Side-chain swaps in a minibinder for 2,5-diketo-D-gluconic acid reductase B

The target sequence came from 2,5-diketo-D-gluconic acid reductase B of Gammaproteobacteria: MFPVLGLGTFRLKDDAVINSVKTALELGYRAIDTAQIYENEAAIGQAISENGISRDALYITTKIWVENLSKDKLIPSLKQSLSDLQTDYVDLTLVHWPSPNDAVFC

The starting binder had 80 residues: HKRYHRYVLIFNVDDPEKLIDIIYDAPEAMLEFILEQKKKDKDAEYELEVKVEFPSDSKYKKEFEELIKEAQEKVNKELQ

The two are predicted to dock like this:
Amino acid sequence: MFPVLGLGTFRLKDDAVINSVKTALELGYRAIDTAQIYENEAAIGQAISENGISRDALYITTKIWVENLSKDKLIPSLKQSLSDLQTDYVDLTLVHWPSPNDAVFC
Amino acid sequence: HKRYHRYVLIFNVDDPEKLIDIIYDAPEAMLEFILEQKKKDKDAEYELEVKVEFPSDSKYKKEFEELIKEAQEKVNKELQ
């Protein structure tokens, strides 16, 4: 058994990310990496909720977008991410800074 | 069956105005959120790490390292 097998979701949206998450969970992946700027957290939450794996068996990482780091935006944005992911917590929260090559992320 | 909630604020910035905001505002807001979550799930363990990854040619690493350590120490005491 492999202790960490993770799925990155960069550039995946809608059905593509739903199908990727569902397939990854069937294959034994238990770590899912996302970010607020990927705009796919709700699709990931849907895929997880439809799978039946216990939340405490999963390791979910998300990333707070740099524009949300102000005192009055940080917590509301994190609560929105949790609501979209359909969970009370994530296992790892990082900060996401724009790269000098931000045009590549599109 | 103890859940482990880890929050790592890894800041990849070399801008003194942003570093000041990050060192004081973001950890304080996140700590408040975690303490609220702790009331809801008393059996979970919570960790908040305040970390800055400076570029190798940073002009501000030496100036801000102690402030980062102090922010982490405050967080550790509050989450104890």

The site had two parts. The binder's first strand lay alongside the target's strand from Leu92 to Trp97, while its first helix covered the target's Leu69, Lys71, Ile75, Leu78 and Lys79. Every structure and binding outcome here was computed, and none was measured at the bench. A script chose the swaps, and each mutant was compared with the baseline, the best design up to that point.

Mutant 1. We start with His5→Phe, on the binder's first strand, where histidine rested against the target's Tyr89. According to the prediction, this mutant bound about as well as the baseline, which stayed in place. Phenylalanine met the same tyrosine, and the binder's helix picked up contacts with the target's Leu69 and Leu74. A greasier ring apparently offered little here.

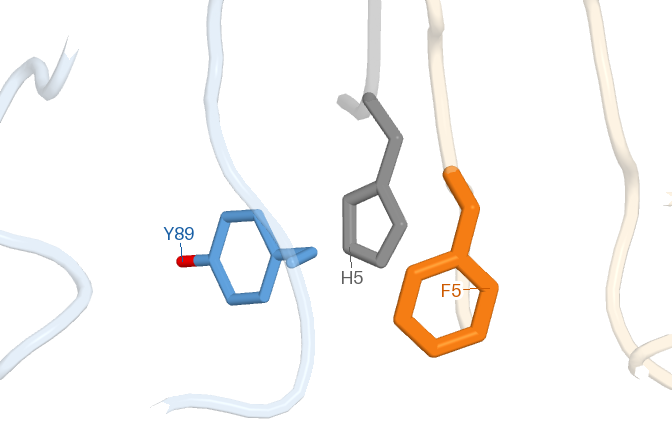
His5→Phe beside the target's Tyr89, with the old side chain gray, the new one orange and target residues blue. Only one of the repeated predictions is pictured each time, with dashes for its possible hydrogen bonds; the text counts only contacts that most of the models share.

Mutant 2. Gln72→Leu changed a residue in the binder's second helix that had no lasting contact with the target. Following this swap, the binder was predicted to hold on far more tightly, and it became the baseline. Leucine made no steady contact either, but the pose shifted. The binder's Tyr7, Asn12 and Asp25 gained contacts with the target's Thr93, Trp97 and Lys71, while its Phe11 left Val95 and its Phe33 left Lys79. Leucine favors helices and packs well, so it may have helped indirectly, through the binder's own fold.

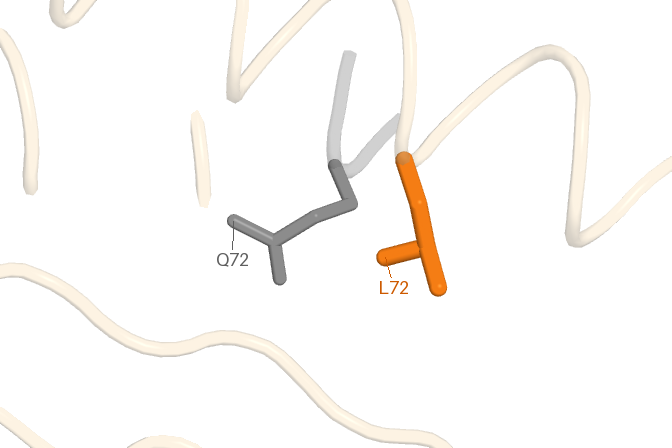
Gln72→Leu, with the old binder laid onto the new pose and no target residue near enough to draw.

Mutant 3. Back on the binder's strand, Arg6→Ala replaced a residue that touched the target's Leu92 and made backbone hydrogen bonds with Asp91 and Thr93. Predicted binding was much weaker, and the swap was dropped. No reliable pose emerged. Alanine can make the same backbone bonds, so the cause probably lay in losing the long, charged side chain or in alanine's poorer fit to a strand.

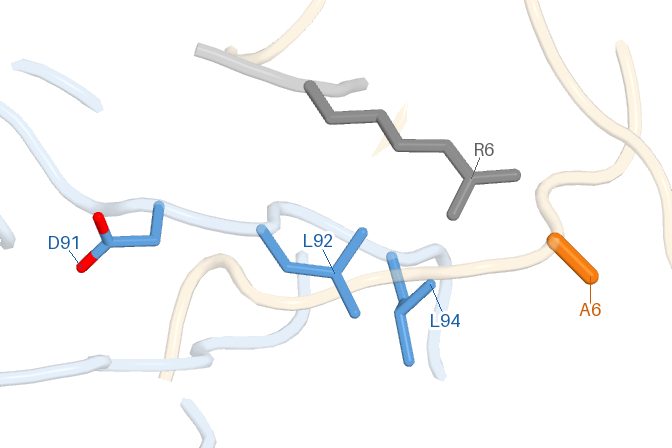
Arg6→Ala, overlaid on the earlier pose, near the target's Asp91, Leu92 and Leu94.

Mutant 4. Phe11→Tyr added a hydroxyl to a binder ring that leaned on the target's Leu69. The prediction put this mutant far below the baseline, so phenylalanine stayed. The binder could not be placed with confidence. Burying a hydroxyl without a hydrogen-bond partner is costly, and that may have been the trouble in this nonpolar spot.

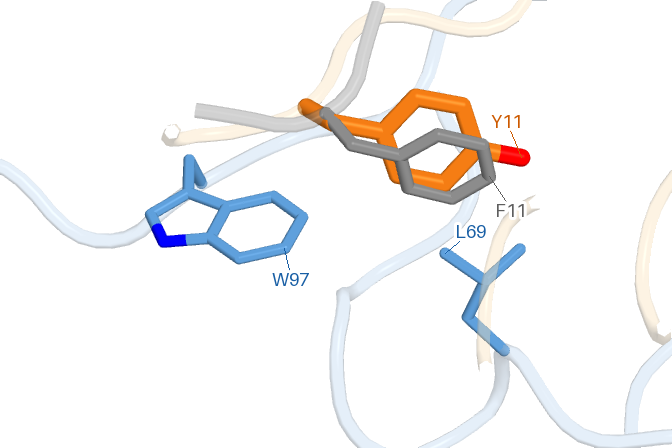
Phe11→Tyr near the target's Leu69 and Trp97.

Mutant 5. Next came Arg6→Met + Ala26→Glu. The binder's Arg6 paired with the target's strand and touched Leu92, while Ala26, in the first helix, sat against the target's Leu69. With both swaps, the binder was expected to bind far less tightly, and neither was kept. There was no dependable pose to inspect. A charge beside leucine could have been unfavorable, but replacing Arg6 had already proved costly, so the blame could not be assigned.

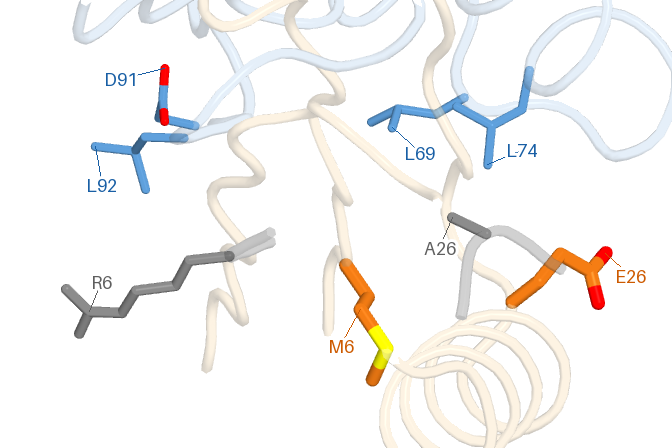
Arg6→Met + Ala26→Glu, overlaid on the earlier pose, with the target's Leu69, Leu74, Asp91 and Leu92.

Mutant 6. Ala29→Leu enlarged a residue in the binder's helix that touched the target's Leu74. Computed binding was about the same, and the baseline stood. Leucine reached the target's Lys71 and Ile75 as well, and the binder's Ile22 and Phe33 gained contacts. However, its Asp25 let go of Lys71 and its Glu32 of Ile75, so gains and losses may have canceled.

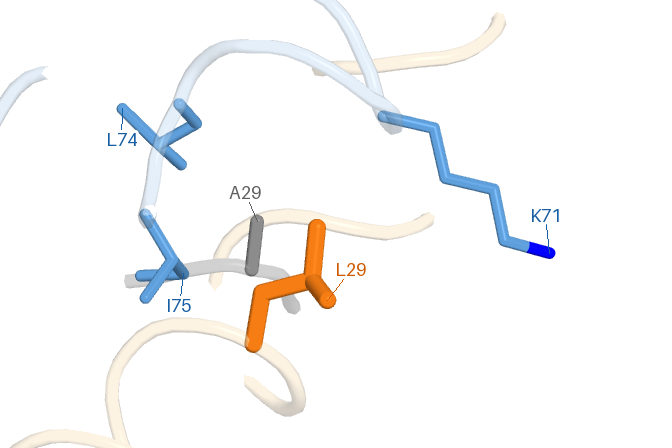
Ala29→Leu with the target's Lys71, Leu74 and Ile75.

Mutant 7. One turn along, Phe33→His replaced the binder ring lying on the target's Ile75 and Leu78. According to the prediction, this mutant bound far worse, and it was set aside. Histidine touched both residues, although the same Asp25 and Glu32 contacts disappeared. A smaller, polar ring was probably a poor cover for this greasy patch, even with the same neighbors.

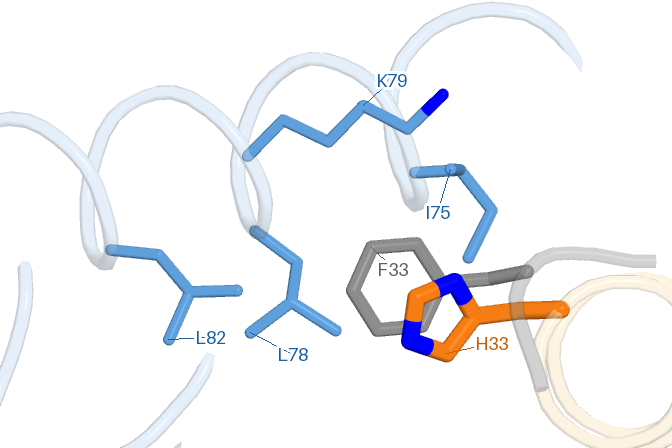
Phe33→His facing the target's Ile75, Leu78, Lys79 and Leu82.

Mutant 8. Ala26→Pro returned to the small binder residue against the target's Leu69. After this swap, the modelled grip was far looser, and alanine stayed. No convincing pose was found. Proline cannot donate a helical backbone hydrogen bond, so it may have distorted the helix where it met the target.

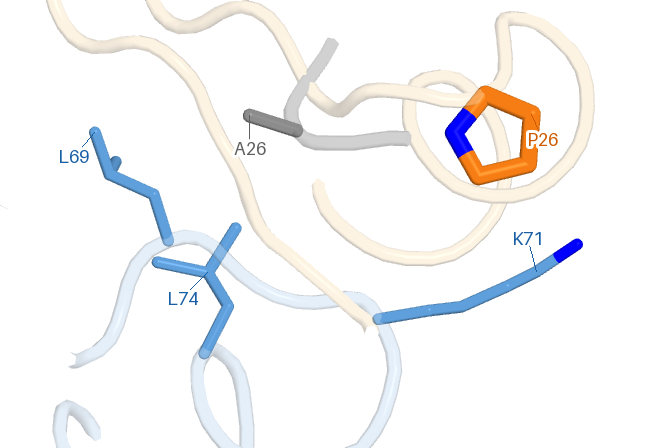
Ala26→Pro, overlaid on the earlier pose, near the target's Leu69, Lys71 and Leu74.

Mutant 9. Tyr7→Phe + Glu32→Ala + Phe33→Leu changed both binding elements. The binder's Tyr7 had touched the target's Thr93, its Glu32 Ile75, and its Phe33 both Ile75 and Leu78. Binding was predicted to be much weaker, and all the swaps were discarded. The pose was uncertain. Each swap trimmed an interface side chain, which may have left too little packing, but none could be singled out.

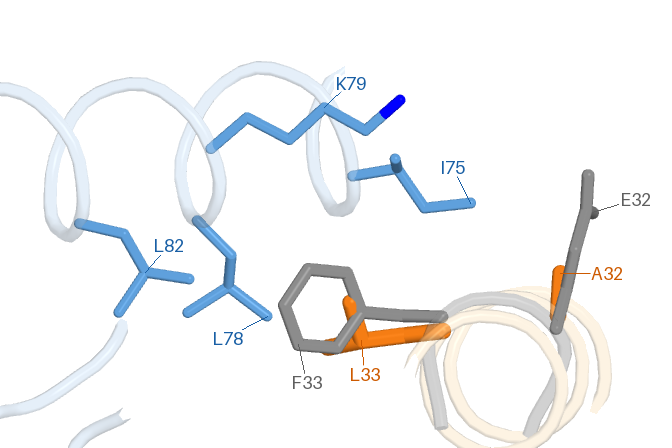
The Glu32→Ala and Phe33→Leu swaps, overlaid on the earlier pose, with the target's Ile75, Leu78, Lys79 and Leu82.

Mutant 10. Leu9→Ala + Glu36→Ala shortened a binder strand residue resting on the target's Val95 and a helix residue forming a salt bridge with Lys79. The prediction had this mutant binding far worse than the baseline, which was retained. It had no trustworthy pose. Alanine offers little bulk and no charge, so either loss could have mattered.

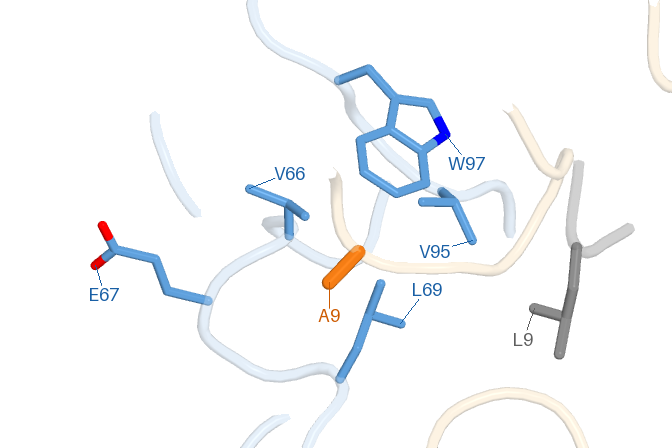
The Leu9→Ala swap, overlaid on the earlier pose, near the target's Leu69, Val95 and Trp97.

Mutant 11. Phe11→Ala + Glu36→Asp altered the binder's ring on the target's Leu69 and, again, its salt bridge to Lys79. Following these swaps, the binder was expected to hold much less tightly, and both were dropped. Ala11 touched the target's Trp97 instead, while Asp36 found no steady partner. The binder's Val8 and Lys18 gained contacts, and its Asn12 and Asp25 lost some. Aspartate may have been too short to reach the lysine, though the missing ring could equally explain the result.

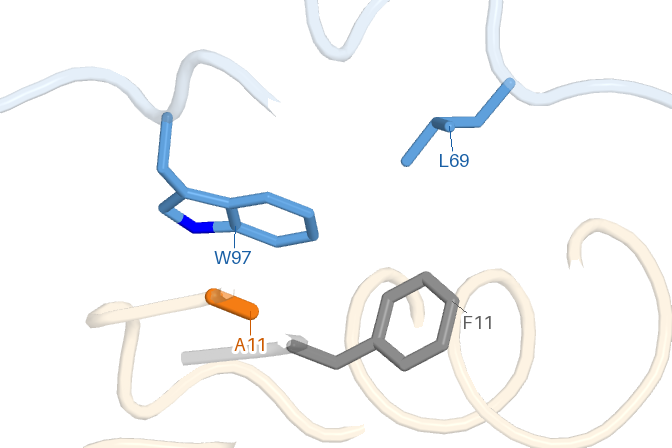
The Phe11→Ala swap with the target's Leu69 and Trp97.

Mutant 12. Glu32→Leu removed a charge from the binder's helix where it touched the target's Ile75. Predicted binding was essentially unchanged, and glutamate stayed. Leucine only grazed Ile75, so it probably buried too little surface to profit from being nonpolar.

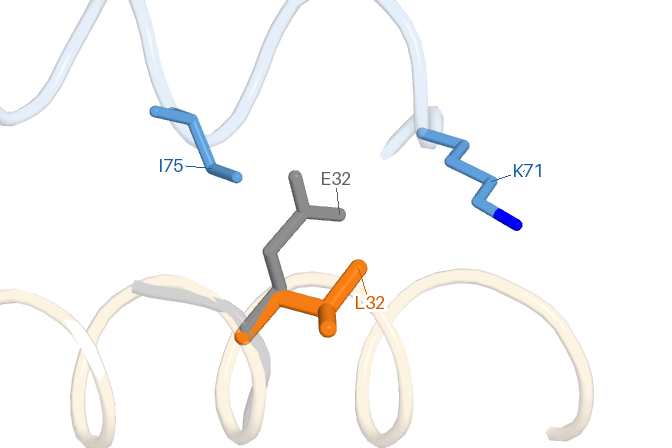
Glu32→Leu beside the target's Lys71 and Ile75.

Mutant 13. Val8→Lys changed a binder strand residue that touched the target's Leu94 and made a backbone hydrogen bond with Thr93. According to the prediction, this mutant bound better, and it became the baseline. Lysine kept both interactions and also reached Leu92, which the binder's Arg6 stopped touching. Its long carbon stem could plausibly lie across the leucines while the charged tip stayed in water.

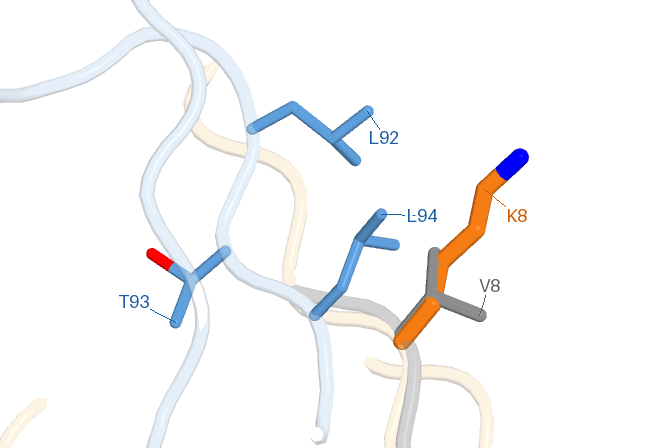
Val8→Lys with the target's Leu92, Thr93 and Leu94.

Mutant 14. In Leu9→Met + Ala71→Ile, the binder's Leu9 had rested on the target's Val95, while its Ala71, in the second helix, had no steady target contact. With this pair, the binder was predicted to bind more tightly, and both were carried forward. Met9 stayed on Val95, and Ile71 remained off the interface. The binder's Leu19 gained the target's Trp97, while its Arg3, Phe11 and Asn12 lost packing contacts. These changes did not clearly explain the gain, which could have come from methionine's flexibility, firmer internal packing by isoleucine, or both.

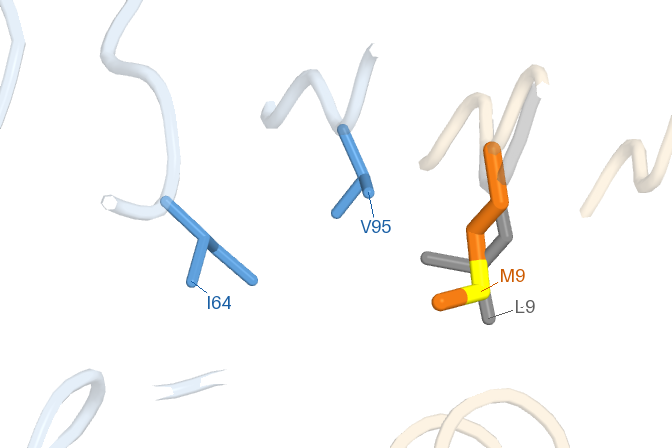
The Leu9→Met swap near the target's Ile64 and Val95.

Mutant 15. Then came His5→Gln + Asn12→Val + Asp25→Glu. The binder's His5 touched the target's Tyr89, its Asn12 hydrogen-bonded to His96 and to the backbone of Trp97, and its Asp25 leaned on Lys71. Computed binding was stronger, and this became the baseline. Gln5 stayed on Tyr89, Val12 kept only the backbone bond, and Glu25 added a hydrogen bond to the backbone of Lys71. The binder's Arg3 regained Tyr89, and its Glu36 again bridged to Lys79. Glutamate's reach and valine's liking for strands may have helped, but no swap was tested alone.

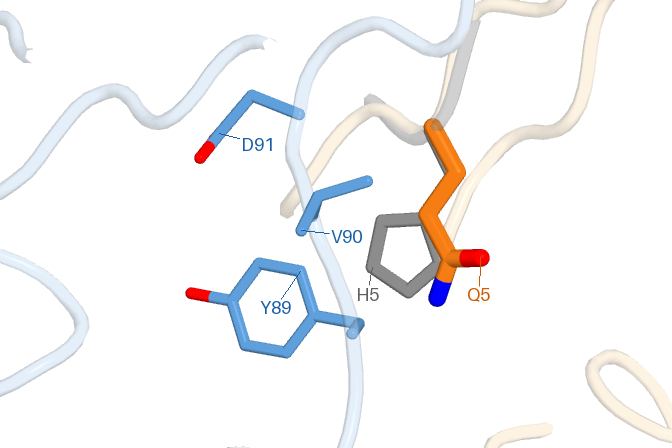
The His5→Gln swap near the target's Tyr89, Val90 and Asp91.

Mutant 16. Phe11→Ala was tried by itself, with the binder's ring now lying on the target's Trp97. The prediction had this mutant binding worse than the baseline, so phenylalanine remained. Alanine still touched Trp97, but the binder's Ile10 and Val12 lost their backbone bonds to it, and Ile10 left His96. The large nonpolar ring seemed to hold this end of the strand in position.

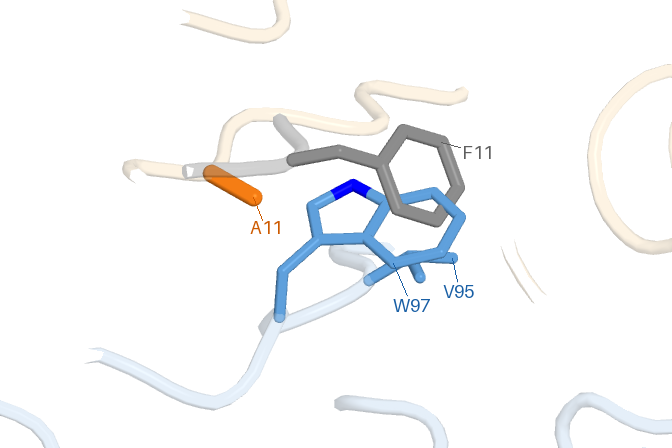
Phe11→Ala with the target's Val95 and Trp97.

Mutant 17. Arg3→His changed a binder loop residue that rested on the target's Tyr89. After this swap, the binder was expected to hold about as tightly as before, and arginine stayed. Histidine kept the contact, suggesting that this edge of the site tolerated either side chain.

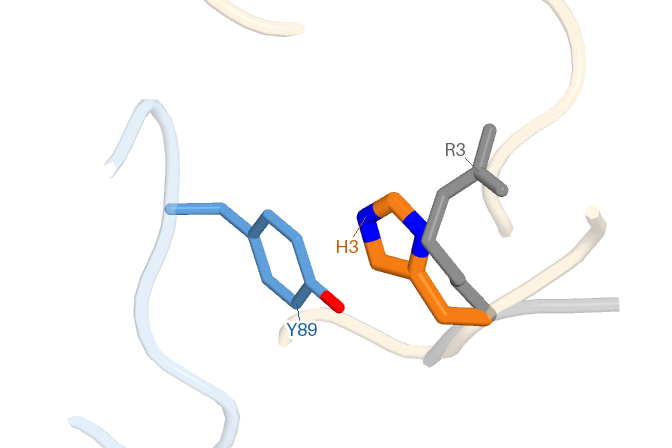
Arg3→His beside the target's Tyr89.

The best design overall was mutant 15, carrying His5→Gln + Val8→Lys + Leu9→Met + Asn12→Val + Asp25→Glu + Ala71→Ile + Gln72→Leu. It was predicted to bind far better than the starting binder, with a confidently modelled interface.

Its sequence was: HKRYQRYKMIFVVDDPEKLIDIIYEAPEAMLEFILEQKKKDKDAEYELEVKVEFPSDSKYKKEFEELIKEILEKVNKELQ

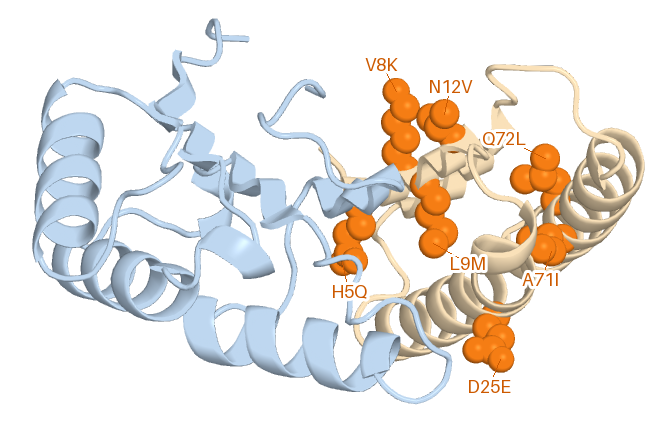
The whole final complex, with the target pale blue, the binder pale orange and the side chains that differ from the start as orange spheres.

So what did this target want? The predictions favored a binder strand, from position 6 to 12, paired backbone to backbone with the target's Asp91 through Trp97. Along it they favored arginine at 6, lysine's long stem at 8, a sizable nonpolar residue at 9 and phenylalanine at 11. On the binder's helix, they favored a small alanine at 26 against the target's Leu69, and phenylalanine at 33 over Ile75, Leu78 and Leu82. Glutamates at 25 and 36 suited the target's Lys71 and Lys79, although the evidence for these, and for position 9, came only from combined swaps.

Binder positions 3, 5, 29 and 32 tolerated the alternatives tried, while leucine at 72 gave a large predicted gain without steadily touching the target. The swaps the predictions warned against were alanine at 6, proline at 26, a smaller or more polar residue at 11, and a polar ring at 33.